User: The target is a chorismate mutase domain-containing protein from bacteria.
Target sequence: MMLSTLRDQIDRINRELVGLLGKRLEIAREIARLKKEHRLPILDSERESAIFEEIKCLAIEHQLSSPIVEEIFQIVLDYTKIEMGAI
Starting minibinder: SRQEQVRDLIRESLIRFKDRFGDSDDDDADDDDRDGRDAQLFLLFIILLFAFGQLSGIPPEELIEFIRRVFF

The predicted pose of the binder on its target:
């Protein structure tokens, strides 16, 4: 296995990760517009709890540290709420 | 103000991460798969902070300084 092939695989994964992050933010912005239109609050604590329960299970399934993965998603959620509040 | 909110988020996230995961005083010798995965997750955490900072117009040099102050 060539080192250059592994670097190409990592580059592809990096592009996919950034792309998924961007799509997630785009969907969140659309949700914020709908919530503003219907006068609903941005914060949805039941949805956040469900997200973290699923994230914990996924982290364990992939043999990743669930506290670290949860911290990563906490940042994603906190940033998303900042963006949604700016709509 | 959005940029300020993101700057605060980055700073607080770095401090919280160090507080939760920076005290590895127990050498559980050779749980080495976990150590490698934890390092990769830390790198992803840092990449996300850079991505959110750049999306908000925060220069990379400022993000490097936040990381340096918290971890070094």
């Amino acid at each position: 296995m060539m080192l250059s092939t592994l670097r190409d695989q990592i580059d592809r994964i990096n592009r996919e990760l950034v792309g998924l992050l961007g799509k997630r933010l785009e969907i969140a912005r659309e949700i914020a517009r709908l919530k503003k239109e219907h006068r609903l609050p941005i914060l949805d604590s039941e949805r956040e709890s469900a997200i973290f329960e699923e994230i914990k299970c996924l982290a364990i399934e992939h043999q990743l540290s669930s506290p670290i993965v949860e911290e990563i998603f906490q940042i994603v959620l906190d940033y998303t709420k900042i963006e949604m509040g700016a709509i | 103000s959005r940029q300020e909110q993101v700057r605060d988020l980055i700073r607080e996230s770095l401090i919280r991460f160090k507080d939760r995961f920076g005290d590895s005083d127990d050498d559980d010798a050779d749980d080495d798969d976990r150590d490698g995965r934890d390092a990769q997750l830390f790198l992803l955490f840092i990449i996300l902070l850079f991505a959110f900072g750049q999306l908000s117009g925060i220069p990379p040099e400022e993000l490097i300084e936040f990381i340096r102050r918290v971890f070094f």

Expert: All structures here are modeled, so every effect on binding is a prediction, not a measurement.

User: Rate F17I+F52M as positive, negative, or null for affinity.

Expert: Negative, by prediction. In the starting design, our reference, binder Phe17 rests on target Ile68 and Glu71, and Phe52 on target Leu21, Ile75, Val76 and Tyr79. Without these rings, whose broad faces may be needed, the candidate has no reliable pose.

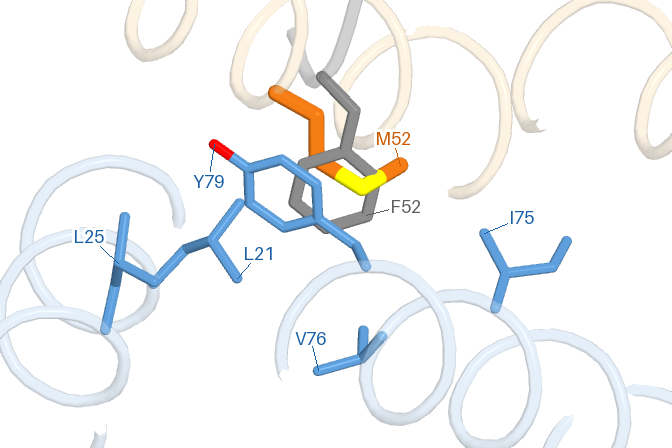
F52M beside target Leu21, Ile75, Val76 and Tyr79, with the old side chain gray, the new orange and the target blue. Only one of the repeated predictions is pictured each time, with dashes for its possible hydrogen bonds; the discussion ignores those that don't recur across predictions.

User: Does binding get worse or better with R2E+Q5N?

Expert: Much worse, the prediction says. Binder Arg2 forms a salt bridge with target Glu83, and Gln5 touches target Ile82. No dependable pose emerges, perhaps because Glu2 repels Glu83 and Asn5 has less reach.

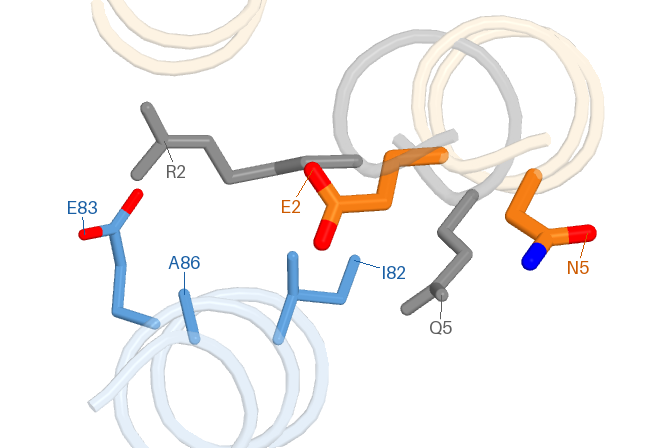
R2E+Q5N near target Ile82 and Glu83.

User: Does A51V+L55R lose or gain affinity?

Expert: It gains predicted affinity and becomes the reference. Binder Leu55 only leans on target Tyr79, whereas Arg55 hydrogen-bonds to it, lies against target Leu25 and pairs with target Glu83. Binder position 51 has no steady contact either way, so arginine is the likelier contributor, though neither swap is tested alone.

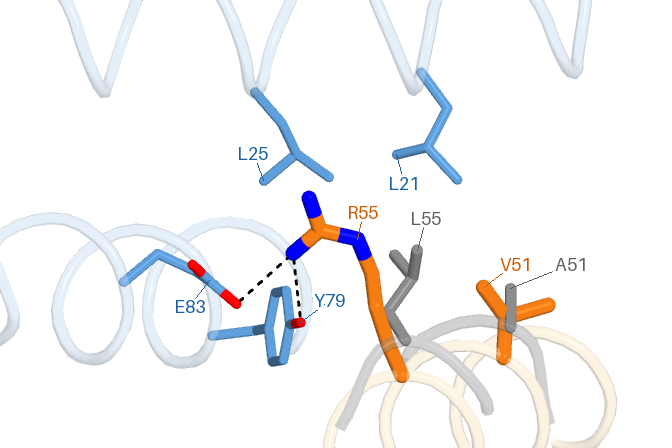
L55R+A51V with target Leu25, Tyr79 and Glu83.

User: Is F52W+R55K an upgrade or a downgrade?

Expert: A large predicted downgrade, with no trustworthy pose. Tryptophan may crowd binder Phe52's place on target Ile75, Val76 and Tyr79, while lysine keeps Arg55's charge but may not reach both target Tyr79 and Glu83.

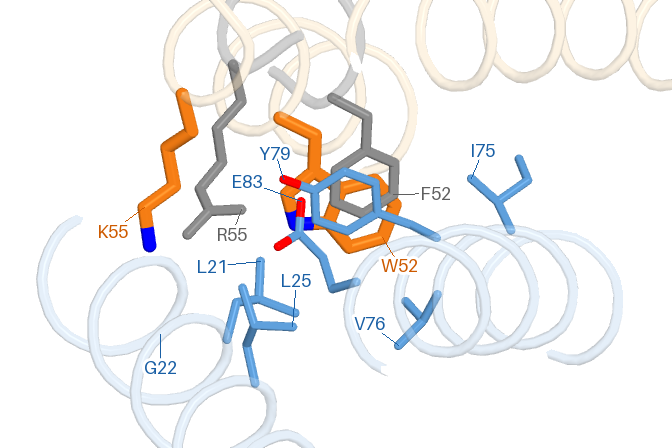
F52W+R55K with target Ile75, Val76, Tyr79 and Glu83.

User: How does V6I+D38S rate for affinity?

Expert: Strongly negative, as modeled. Binder Val6 sits on target Tyr79 and Ile82, and Asp38 on target Ile68. Enlarging the first or trimming the second could spoil the fit, but no convincing pose shows which.

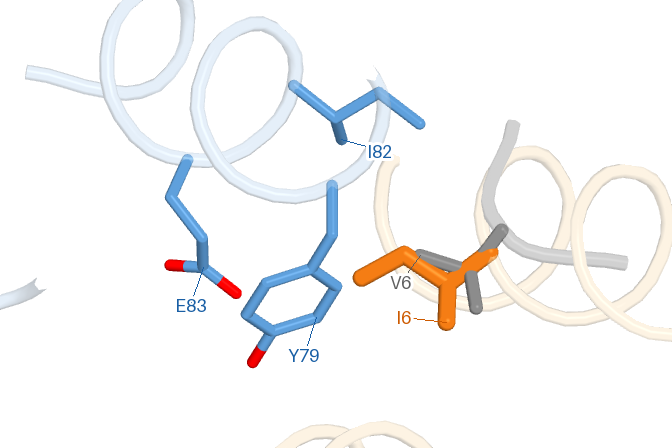
V6I near target Tyr79 and Ile82.

User: Is binding worse or better with I47M?

Expert: Better, by prediction, so this is the new reference. Neither isoleucine nor methionine at binder position 47 touches the target steadily, so the contacts leave the gain unexplained.

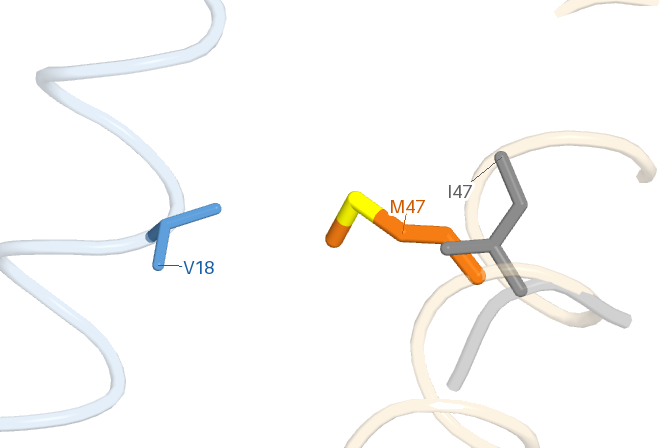
I47M with target Val18.

User: Does R2Y+L49H lose or gain?

Expert: It loses much of its predicted affinity. Binder Tyr2 meets target Ile82 and Ala86 but gives up arginine's bonds to target Glu83 and Tyr79. Binder His49 keeps leucine's contact with target Ile75 and adds a hydrogen bond to Tyr79. Although binder Leu48 reaches Ile75, Ser13 and Phe52 leave it, and Val6 leaves Ile82. The new contacts apparently cannot repay the lost charge pair and packing.

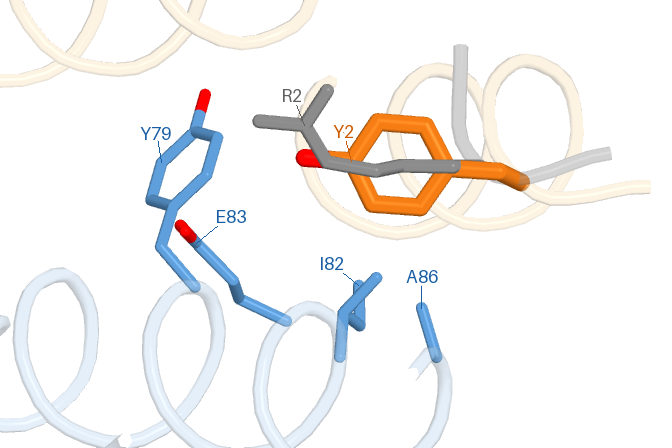
R2Y with target Tyr79, Ile82, Glu83 and Ala86.

User: Upgrade or downgrade for R34H+L41A?

Expert: A steep computed downgrade, with no settled pose. Binder Arg34 has no steady contact, but Leu41 nestles among target Leu64, Ile68, Val69 and Ile72. Alanine would leave that hydrophobic patch underfilled, making it the likelier cause.

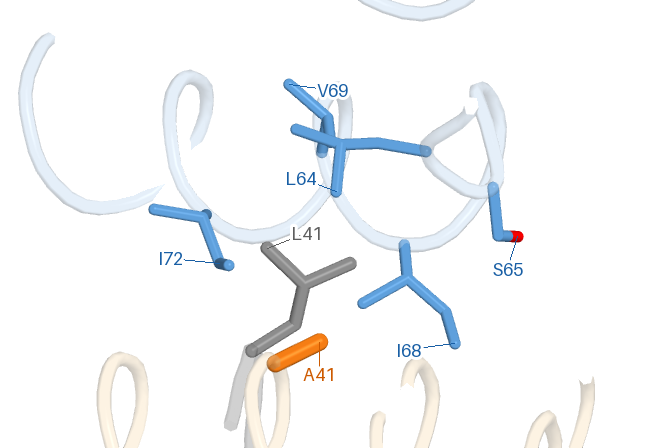
L41A with target Leu64, Ile68, Val69 and Ile72.

User: Rate R34D+F52Y for affinity.

Expert: Negative, in the prediction. Binder Tyr52 keeps phenylalanine's contacts with target Ile75, Val76 and Tyr79 but loses Leu21. Binder position 34 still has no steady contact, while Arg37 gains a hydrogen bond to target Gln63. The hydroxyl may suit these greasy surroundings poorly, though the charge reversal could also matter.

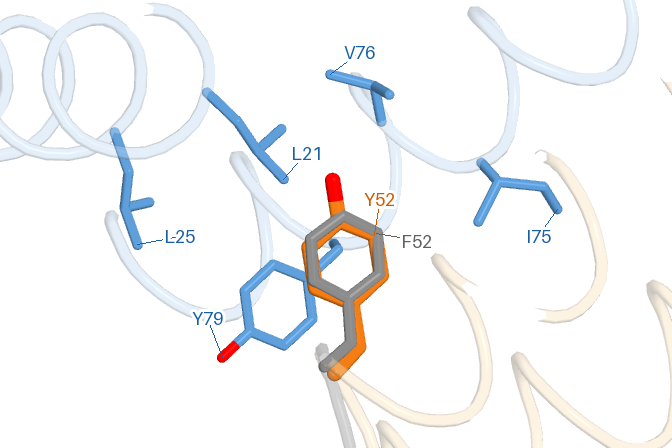
F52Y with target Leu21, Ile75, Val76 and Tyr79.

User: Does R16N+F52N bind worse or better?

Expert: Far worse, as modeled, and its placement is uncertain. Asparagine cannot reproduce binder Arg16's salt bridge to target Glu71, and seems too small and polar for Phe52's hydrophobic site.

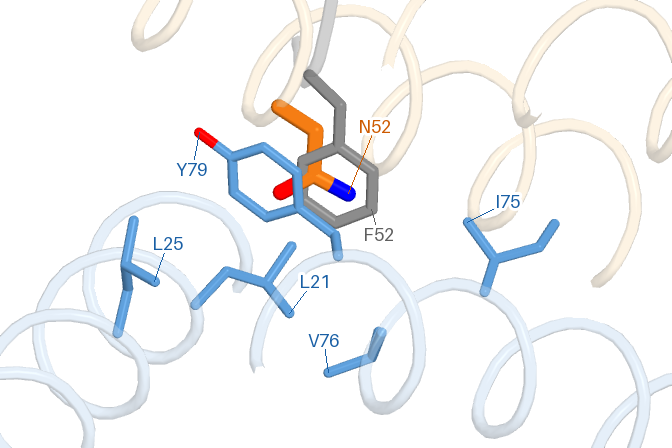
F52N with target Leu21, Ile75, Val76 and Tyr79.

User: Is affinity lost or gained with L9D+S13T?

Expert: A lot is lost, by prediction, and no credible pose remains. Binder Leu9 lies against target Asp78, Tyr79 and Ile82, so aspartate would put a negative charge beside another. Threonine might also crowd binder Ser13's contact with target Ile75.

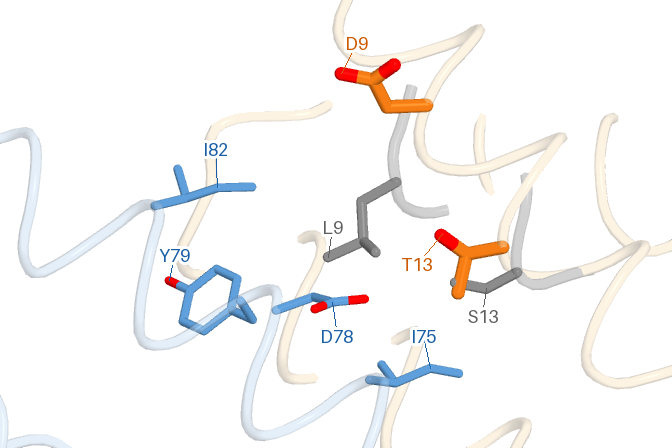
L9D+S13T laid onto the earlier design's pose, with target Ile75, Asp78, Tyr79 and Ile82.

User: Is F21Y an upgrade or a downgrade?

Expert: A major predicted downgrade, from one added hydroxyl. Binder Phe21 spans target Pro67, Ile68 and Glu71, but Tyr21 retains only Pro67. This site appears to prefer a wholly nonpolar ring.

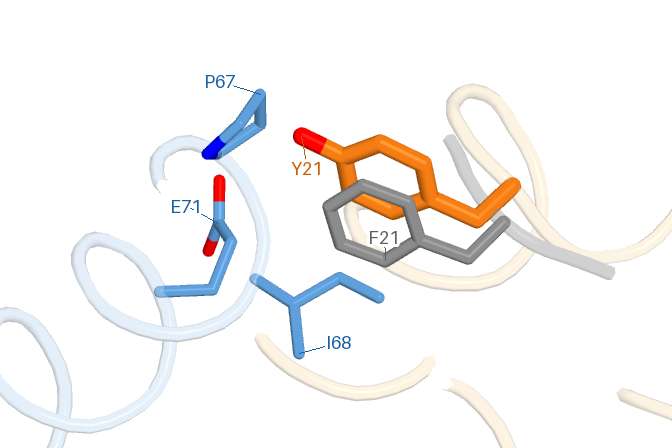
F21Y with target Pro67, Ile68 and Glu71.

User: Positive, negative, or null for L48T+Q54I?

Expert: Positive for predicted affinity, and it becomes the reference. Binder position 48 trades leucine's contact with target Leu21 for threonine's with Ile75, while position 54 has no steady contact before or after. Binder Gln5 gains a hydrogen bond to target Ile87's backbone, Phe45 picks up target Ile72, and Leu41 exchanges Ile72 for Ser65. The interface may settle more comfortably, but neither swap can be credited alone.

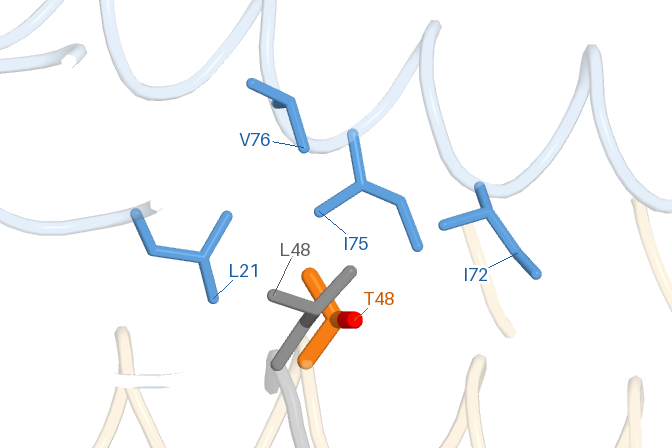
L48T with target Leu21, Ile72 and Ile75.

User: Worse or better binding with R34E+L44I?

Expert: Most likely neither, by prediction, so the reference stays. Binder Ile44 touches target Ile72 as leucine does, and Glu34 merely grazes target Gln63. Binder Arg37 bonds to Gln63, Met47 reaches target Leu17, and Leu41 moves from Ser65 back to Ile72, while Thr48 loses target Ile75. These shifts seem to cancel.

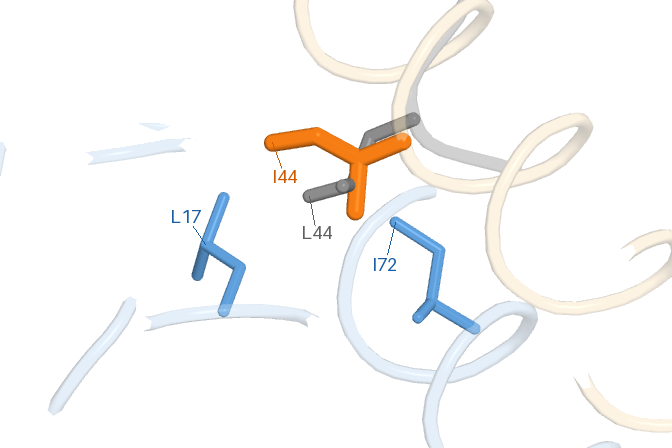
L44I with target Leu17 and Ile72.

User: Does F17M+D38N lose or gain affinity?

Expert: It loses heavily, as computed. Binder position 17 shifts from target Ile68 to Glu71, while Asn38 touches Ile68 as aspartate does. Binder Phe21 loses Glu71, and Gln5 its bond to target Ile87. Removing the ring may loosen the surrounding packing.

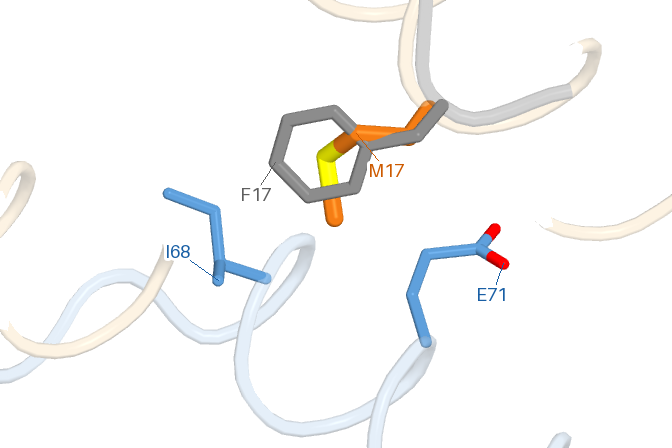
F17M with target Ile68 and Glu71.

User: Upgrade or downgrade for F21N+D38N?

Expert: A predicted downgrade. Binder Asn21 keeps target Ile68 but drops Pro67 and Glu71, and Asn38 stays on Ile68. Binder Phe17 and Phe45 gain contact with Glu71 as Arg20 stops resting against it. Like tyrosine, a more polar residue at 21 covers less of this patch, although D38N may share the blame.

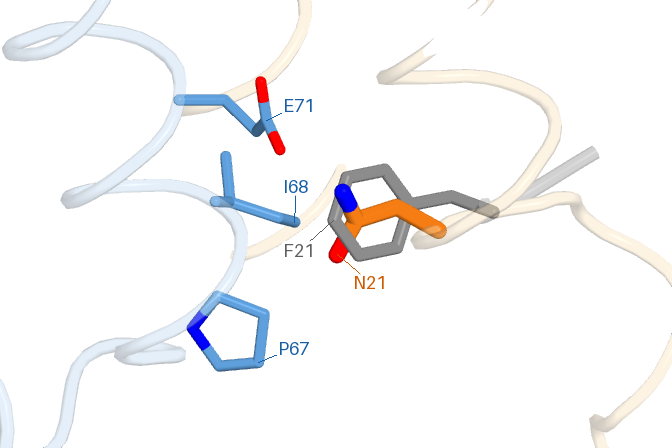
F21N with target Pro67, Ile68 and Glu71.

User: Which design comes out best overall?

Expert: The one carrying I47M+L48T+A51V+Q54I+L55R. It is predicted to bind far better than the start, with a confidently modeled interface.
Final sequence: SRQEQVRDLIRESLIRFKDRFGDSDDDDADDDDRDGRDAQLFLLFIMTLFVFGIRSGIPPEELIEFIRRVFF

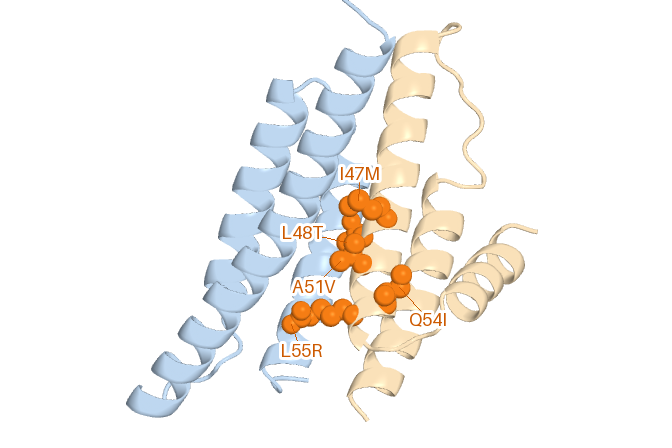
The final complex, target pale blue and binder pale orange, with side chains that differ from the start as orange spheres.

User: What does this target want from a binder?

Expert: The predictions favor hydrophobic coverage of the target helix running from Pro67 to Glu83. Binder Phe17, Phe21 and Leu41 gather around target Ile68; Leu44, Phe45, Leu49 and the smaller Ser13 and Thr48 cover target Ile72 and Ile75; and Val6, Leu9 and Phe52 meet target Tyr79.

They also favor arginines at the edges: binder Arg2 facing target Glu83, and Arg16 and Arg20 facing Glu71. Binder Arg55 hydrogen-bonds to target Tyr79, though in the final model it lacks its Glu83 salt bridge and sits near the like-charged target Arg29. Methionine is preferred at binder position 47, for unclear reasons.

The predictions argue against replacing binder Phe17, Phe21 or Phe52, even with similar residues, shrinking Leu41, or placing acids opposite target Asp78 and Glu83. Of these warnings, only the one for Phe21 rests on an isolated swap; the others are inferred from pairs.